# Nanobody replacements against a bacterial ABM domain-containing protein

Target, a bacterial ABM domain-containing protein: MSVHVLIERRFKGSPYPEHLQAIANFRIRAMEQGGYIRGETFVSREDPREVLVLSVWSSAEQWEKWLACEERRKLEEEMAAYLDGDSRIRVLRMAADYVSEAYSAGAGGE

Starting nanobody binder, numbered sequentially along the chain: EVQLVESGGGVVQPGGSLRLSCVASRISIIGLSMAWYRQTPGNQRDWLATITPLGYTSYADSVKGRFTVSRDNAKNTVYLQMNSLRPEDTALYYCRDLNYNYWGQGTLVTVSS

Computed backbone of the complex, before any changes:
Amino acid sequence: MSVHVLIERRFKGSPYPEHLQAIANFRIRAMEQGGYIRGETFVSREDPREVLVLSVWSSAEQWEKWLACEERRKLEEEMAAYLDGDSRIRVLRMAADYVSEAYSAGAGGE
Amino acid sequence: EVQLVESGGGVVQPGGSLRLSCVASRISIIGLSMAWYRQTPGNQRDWLATITPLGYTSYADSVKGRFTVSRDNAKNTVYLQMNSLRPEDTALYYCRDLNYNYWGQGTLVTVSS
Repeated sequence: MSVHVLIERRFKGSPYPEHLQAIANFRIRAMEQGGYIRGETFVSREDPREVLVLSVWSSAEQWEKWLACEERRKLEEEMAAYLDGDSRIRVLRMAADYVSEAYSAGAGGE
Repeated sequence: EVQLVESGGGVVQPGGSLRLSCVASRISIIGLSMAWYRQTPGNQRDWLATITPLGYTSYADSVKGRFTVSRDNAKNTVYLQMNSLRPEDTALYYCRDLNYNYWGQGTLVTVSS
């Protein structure tokens, strides 16, 4: 089942183009991993220090392999100097997939 | 409210071992990525290790090969096995939930002869 991963980052000040490029570098490296489907980067309209990344992965396992990858760790370390606090990661399933699995386990899985 | 409580810290000689525990309450760790950090006075918290729900792990270079992170979902607990301890490992050790950003209060490890 695919997962949607939301990463929330808060910068010490409004991000410069190089900060947004650093996030794009995450995407480039993630695209080289198995299971990456797509991603987008958003800047909060209410507070431009808040930047959100939504990515879609073919499975939680593929996302977790990327999360635990040394290359990602190094990128996160480099970004930490610009952040006000820690990144927050939410791993989400589509509601339809959740419902389908729940009822397949009861109805079809015998 | 959600709590993460570290324990297992203490005084140990160089080369010794300790096992830290982080017990979560009012939140299940089953779906969470969990991490260990440490902090010395006057410094920011340093990341040490991460463990994902499926058990993938990563380590800071400074502790790779000496520290092992593990989880026991039935006990709602994350562990940090620390071997070959050095004086520079002296710090306050914290666990953290990467998904909701809960932090423990820390457990003190002192490595001295």

All structures and binding outcomes described here are computed predictions, not measurements.

## Round 1: Y56->N

Once Y56->N is introduced in CDR2, the predicted interaction with the target weakens sharply. Binder Y56 hydrogen-bonds to target E61 and lies against the helical residues E61, E64 and K65, whereas the variant cannot be placed reliably. A short, polar amide probably covers the nonpolar stems of these side chains poorly.

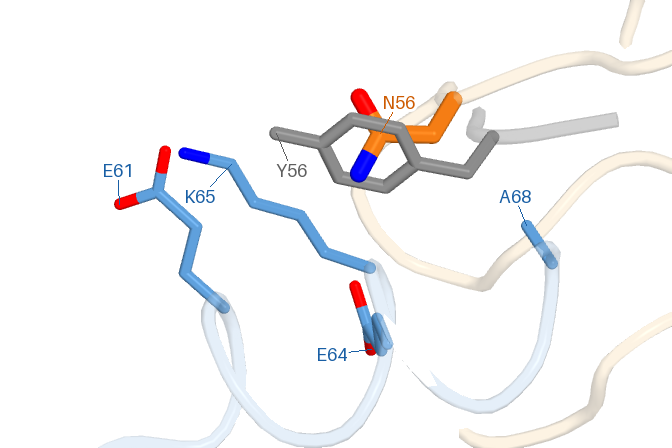
Y56->N beside target E61, E64, K65 and A68, with the old side chain gray, the new one orange and target residues blue. Only one of the repeated predictions is pictured each time, with dashes for its possible hydrogen bonds; the description keeps to bonds found in a majority of the models.

## Round 2: G31->F

In silico, G31->F should not appreciably alter affinity for the target. Neither glycine nor phenylalanine makes a lasting target contact from this CDR1 position, so the ring apparently has nothing to bury itself against. The starting sequence remains the best design so far.

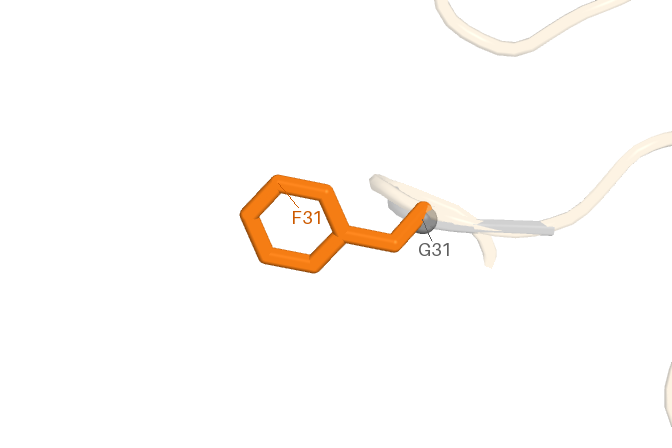
G31->F, with no target residue close enough to draw.

## Round 3: L54->I

What L54->I produces in the model is much weaker binding. Binder L54, in CDR2, rests against target E61 and E64 and hydrogen-bonds to E64 through its backbone. The isoleucine variant has no dependable binding geometry. Since the two residues are similarly hydrophobic, branching next to the backbone may be what disturbs the fit.

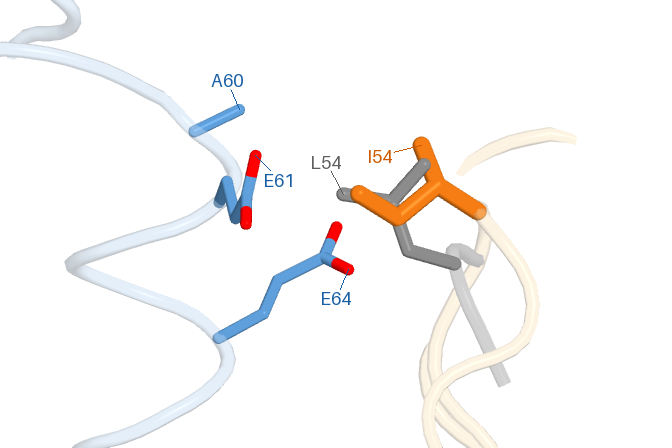
L54->I beside target A60, E61 and E64.

## Round 4: L98->Q

Bearing L98->Q in CDR3, the binder is predicted to bind less strongly. Both residues form the same backbone hydrogen bond with target strand residue I89, so the contacts do not explain the decline.

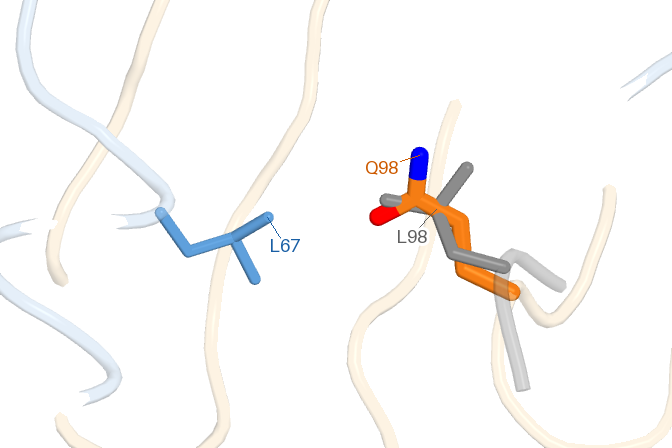
L98->Q near target L67.

## Round 5: N101->Q

The likely effect of N101->Q in CDR3 is that binding gets weaker. Binder N101 lies against target R88, while glutamine instead meets D86 and hydrogen-bonds to the S87 backbone.

Binder N99 gains a backbone hydrogen bond with target I89, but L98 loses its own. Binder R96 also loses its bond to target S87, and binder K64 its salt bridge with target E70. The longer side chain appears to shift the wider interface.

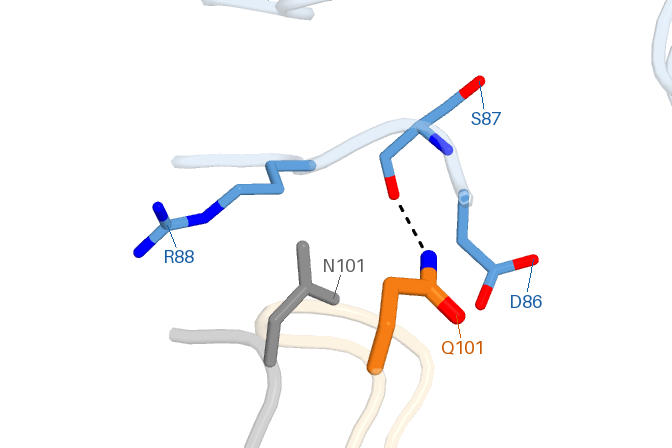
N101->Q beside target D86, S87 and R88.

## Round 6: G55->Y

It seems from the modelling that G55->Y, placed in the best design so far, is inconsequential for binding. This CDR2 glycine only grazes target E64, and tyrosine finds no stable partner. Hydrogen bonds appear from binder S58 to the target A68 backbone and from binder W103 to target D86, without evident benefit. The replacement is not kept.

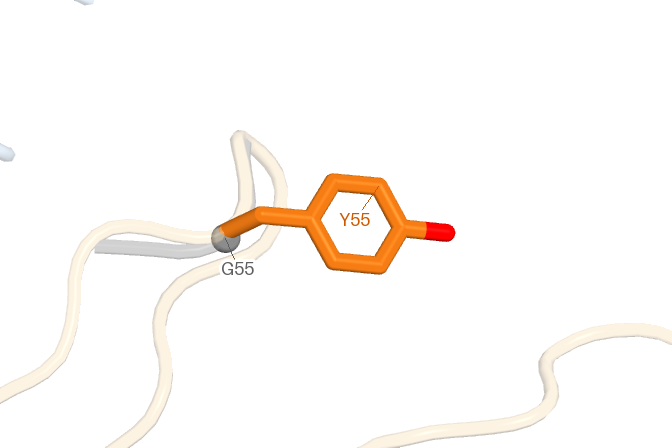
G55->Y, with no target residue within drawing range.

## Round 7: N101->Y

Once N101->Y is introduced, the modelled interaction weakens. Asparagine sits against target R88, but with tyrosine the binder's position becomes uncertain. Together with the glutamine result, this suggests limited room beside the target's D86–S87 loop.

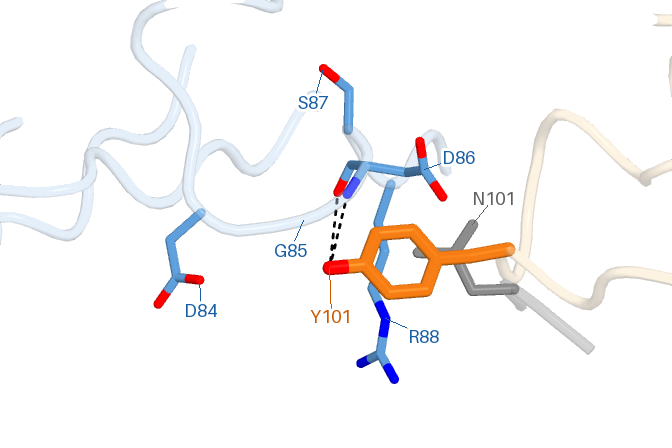
N101->Y beside target residues D84 to R88.

## Round 8: L98->R

In silico, L98->R should leave affinity about the same. The backbone hydrogen bond with target I89 disappears, and arginine forms a salt bridge with target E76 while approaching the positively charged R72. The attraction may offset the lost bond and the repulsion, a compensation that neutral glutamine could not offer. L98 is retained.

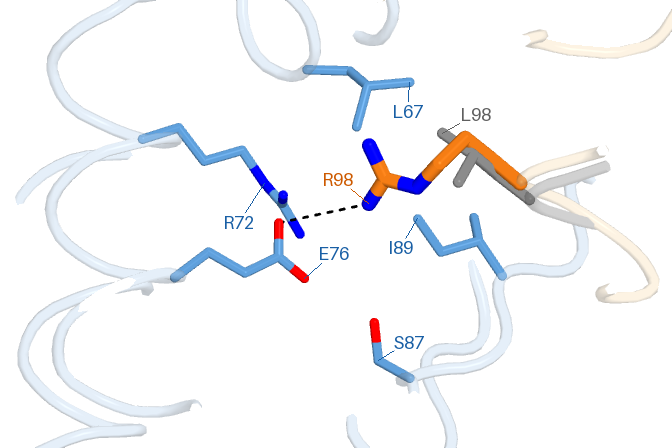
L98->R among target L67, R72, E76, S87 and I89.

## Round 9: S33->I

What S33->I produces is far weaker predicted binding. Binder S33, in CDR1, just brushes target L67, and the isoleucine variant yields no trustworthy complex. Although a hydrophobic partner might seem suited to L67, the gap is probably too narrow for a bulky, branched side chain.

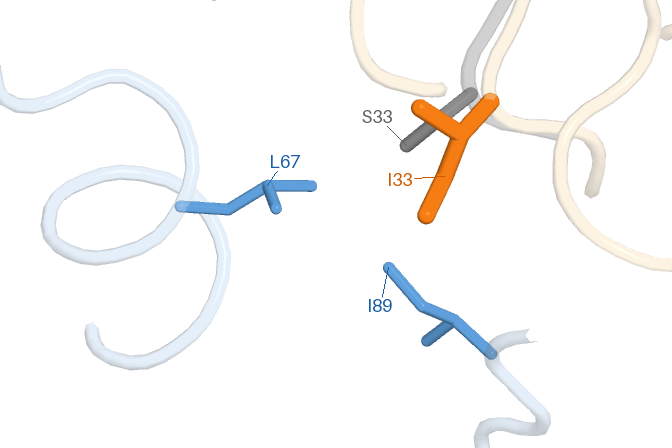
S33->I beside target L67 and I89.

## Round 10: S33->A and T57->I

Bearing both S33->A and T57->I, the binder is expected to bind more strongly. A33 keeps the light touch on target L67, while in CDR2, I57 gives up threonine's marginal contact with target A68. Binder S58 gains a hydrogen bond to the A68 backbone, and binder N99 gains a backbone hydrogen bond with target I89.

A small nonpolar residue plausibly suits the space beside L67, but neither replacement is tested alone, so neither can be credited. Both are carried forward.

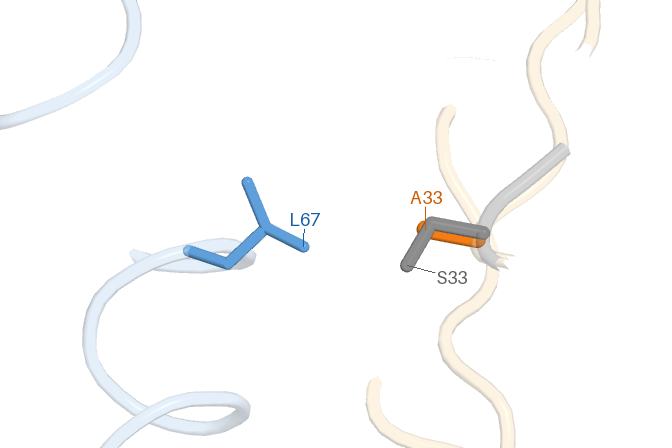
S33->A beside target L67.

## Round 11: S58->A

The likely effect of S58->A in CDR2 is that binding gets stronger. Serine's hydrogen bond to the target A68 backbone gives way to a faint contact between the two alanines. The bond may have been worth less than the cost of removing water from the hydroxyl, although the contacts alone do not establish this. A58 joins the best design so far.

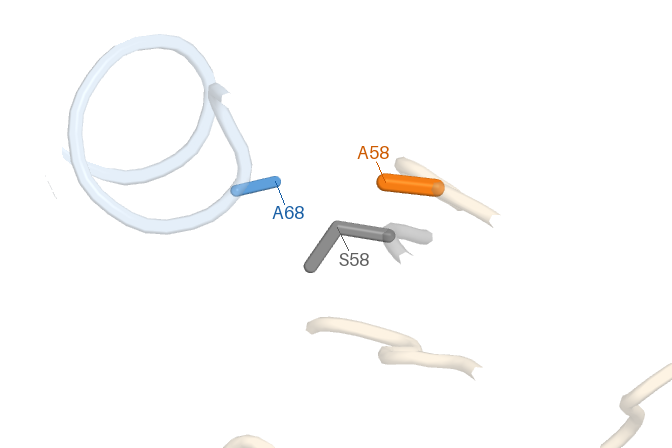
S58->A beside target A68.

## Round 12: N101->R

It seems that N101->R is unfavorable to predicted binding. In the best design so far, binder N101 lies against target D86 and hydrogen-bonds to the S87 backbone. Arginine trades these contacts for a salt bridge with target E8 and packing against R88.

Binder T52 and A58 gain packing with target L67 and A68, respectively. However, binder L54 leaves target A60, binder N99 loses its backbone-to-backbone bond with target I89, and binder D61 nears the similarly charged target E70. A larger residue again appears to unsettle the interface, and N101 stays.

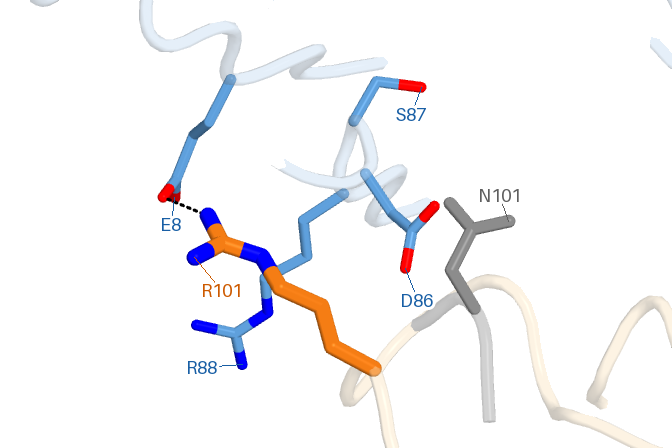
N101->R among target E8, D86, S87 and R88.

## Round 13: Y56->I

Once Y56->I is introduced, the computed interaction strengthens. Isoleucine gives up all of tyrosine's contact with target E61, including the hydrogen bond, but still lies against E64 and K65. Given the earlier asparagine result, this position appears to depend on nonpolar contact with the stems of these charged side chains. I56 is carried forward.

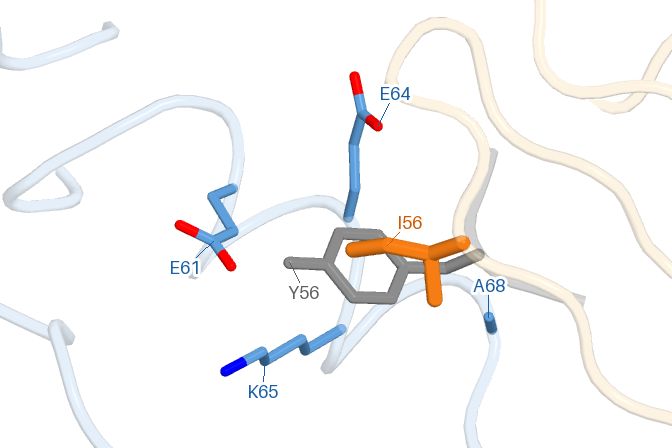
Y56->I beside target E61, E64, K65 and A68.

## Round 14: G55->L

In silico, G55->L should make little difference to affinity. Neither residue holds a contact with the target. As with tyrosine, the added side chain probably points away from the interface, and G55 is retained.

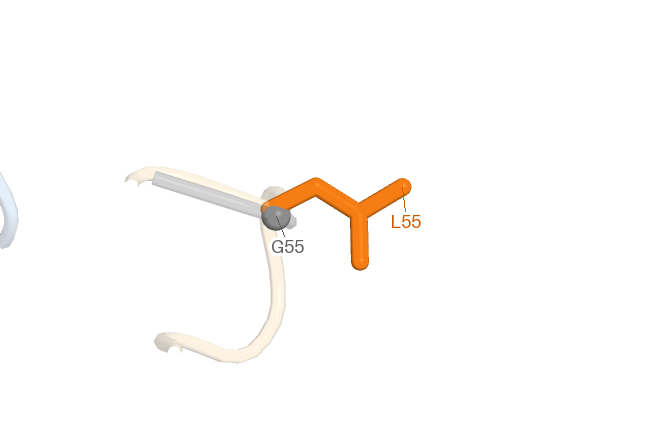
G55->L, with no target residue near enough to show.

## Round 15: T50->F and P53->R

What T50->F and P53->R together produce is a large predicted loss of binding. In CDR2, binder T50 rests against target A68 and P53 against target E64, and the double variant has no reliable docked arrangement. Phenylalanine may crowd the helix, or losing proline may loosen the loop, but the two effects cannot be separated.

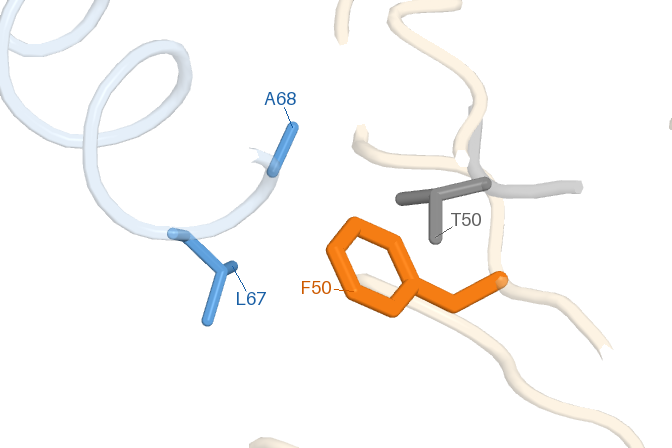
T50->F beside target L67 and A68.

## Round 16: I56->V

Bearing I56->V, the binder is predicted to bind with essentially unchanged strength. Valine preserves the packing against target E64 and K65, and binder A58 settles against target A68. The smaller branched hydrocarbon evidently suffices but brings no clear advantage, so I56 stays.

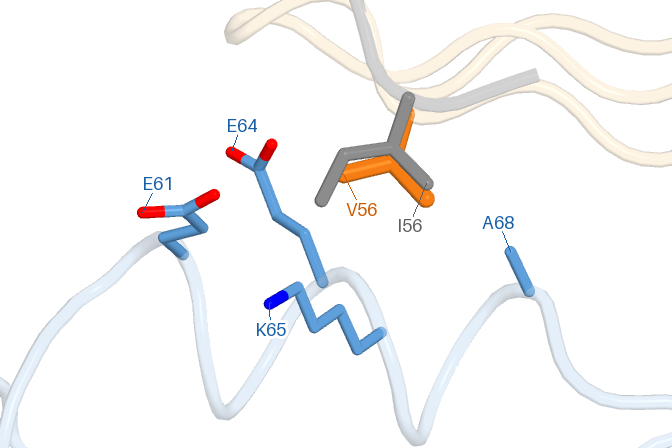
I56->V beside target E61, E64, K65 and A68.

## Round 17: P53->Y and N99->V

The likely effect of P53->Y combined with N99->V is that binding gets much weaker. Tyrosine only skims target E64, where proline sat snugly. In CDR3, V99 keeps the backbone pairing with target I89 and adds packing against it, but loses asparagine's side-chain hydrogen bond to the I89 backbone. A new bond from binder N101 to target S87 does not compensate. Either replacement could be responsible, and neither is kept.

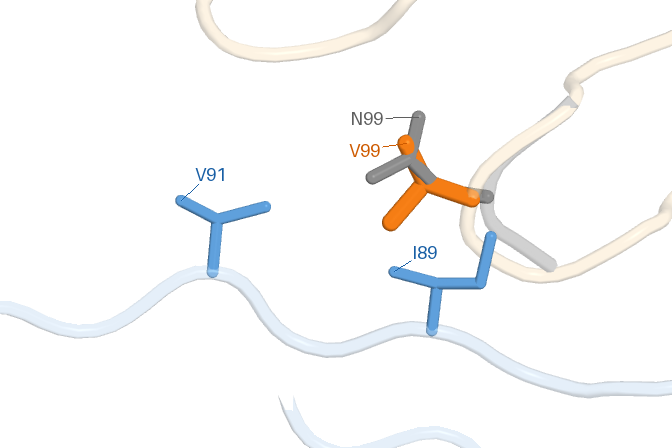
N99->V beside target I89 and V91.

## Final design

The best design overall is that of round 13, carrying S33->A, Y56->I, T57->I and S58->A. It is predicted to bind far better than the starting nanobody, with a confidently modelled interface.

Final sequence: EVQLVESGGGVVQPGGSLRLSCVASRISIIGLAMAWYRQTPGNQRDWLATITPLGIIAYADSVKGRFTVSRDNAKNTVYLQMNSLRPEDTALYYCRDLNYNYWGQGTLVTVSS

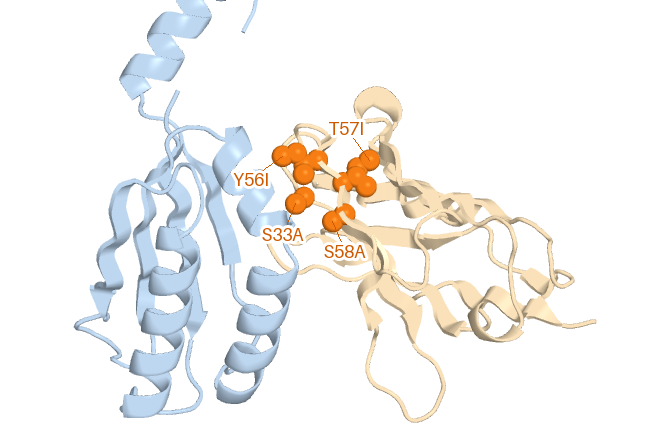
The final complex, with the target pale blue, the binder pale orange and side chains that differ from the start as orange spheres.

## What this target wants from a binder

Along the target's helical surface, the predictions favor compact, largely nonpolar side chains. Binder L54 covers target A60, E61 and E64, and isoleucine or valine at binder position 56 covers E64 and K65. Binder T52 and P53 also meet E64, which takes hydrogen bonds from T52 and the L54 backbone. Binder T50 meets target A68, and framework W47 meets target R73. Alanine is preferred to serine at binder position 58 and fits at position 33, against target L67.

Along the target's strand and adjoining loop, the predictions favor the original CDR3. Binder N99 hydrogen-bonds to the target I89 backbone, Y100 lies against target R88 and R90, and the short, polar N101 engages target D86 and S87.

The models argue against isoleucine at binder positions 33 and 54, asparagine at 56, glutamine at 98 and larger residues at 101. P53 is prudently kept, although it is only replaced in pairs. Added bulk at positions 31 and 55 brings no predicted benefit, and a new salt bridge or hydrogen bond does not by itself improve predicted binding.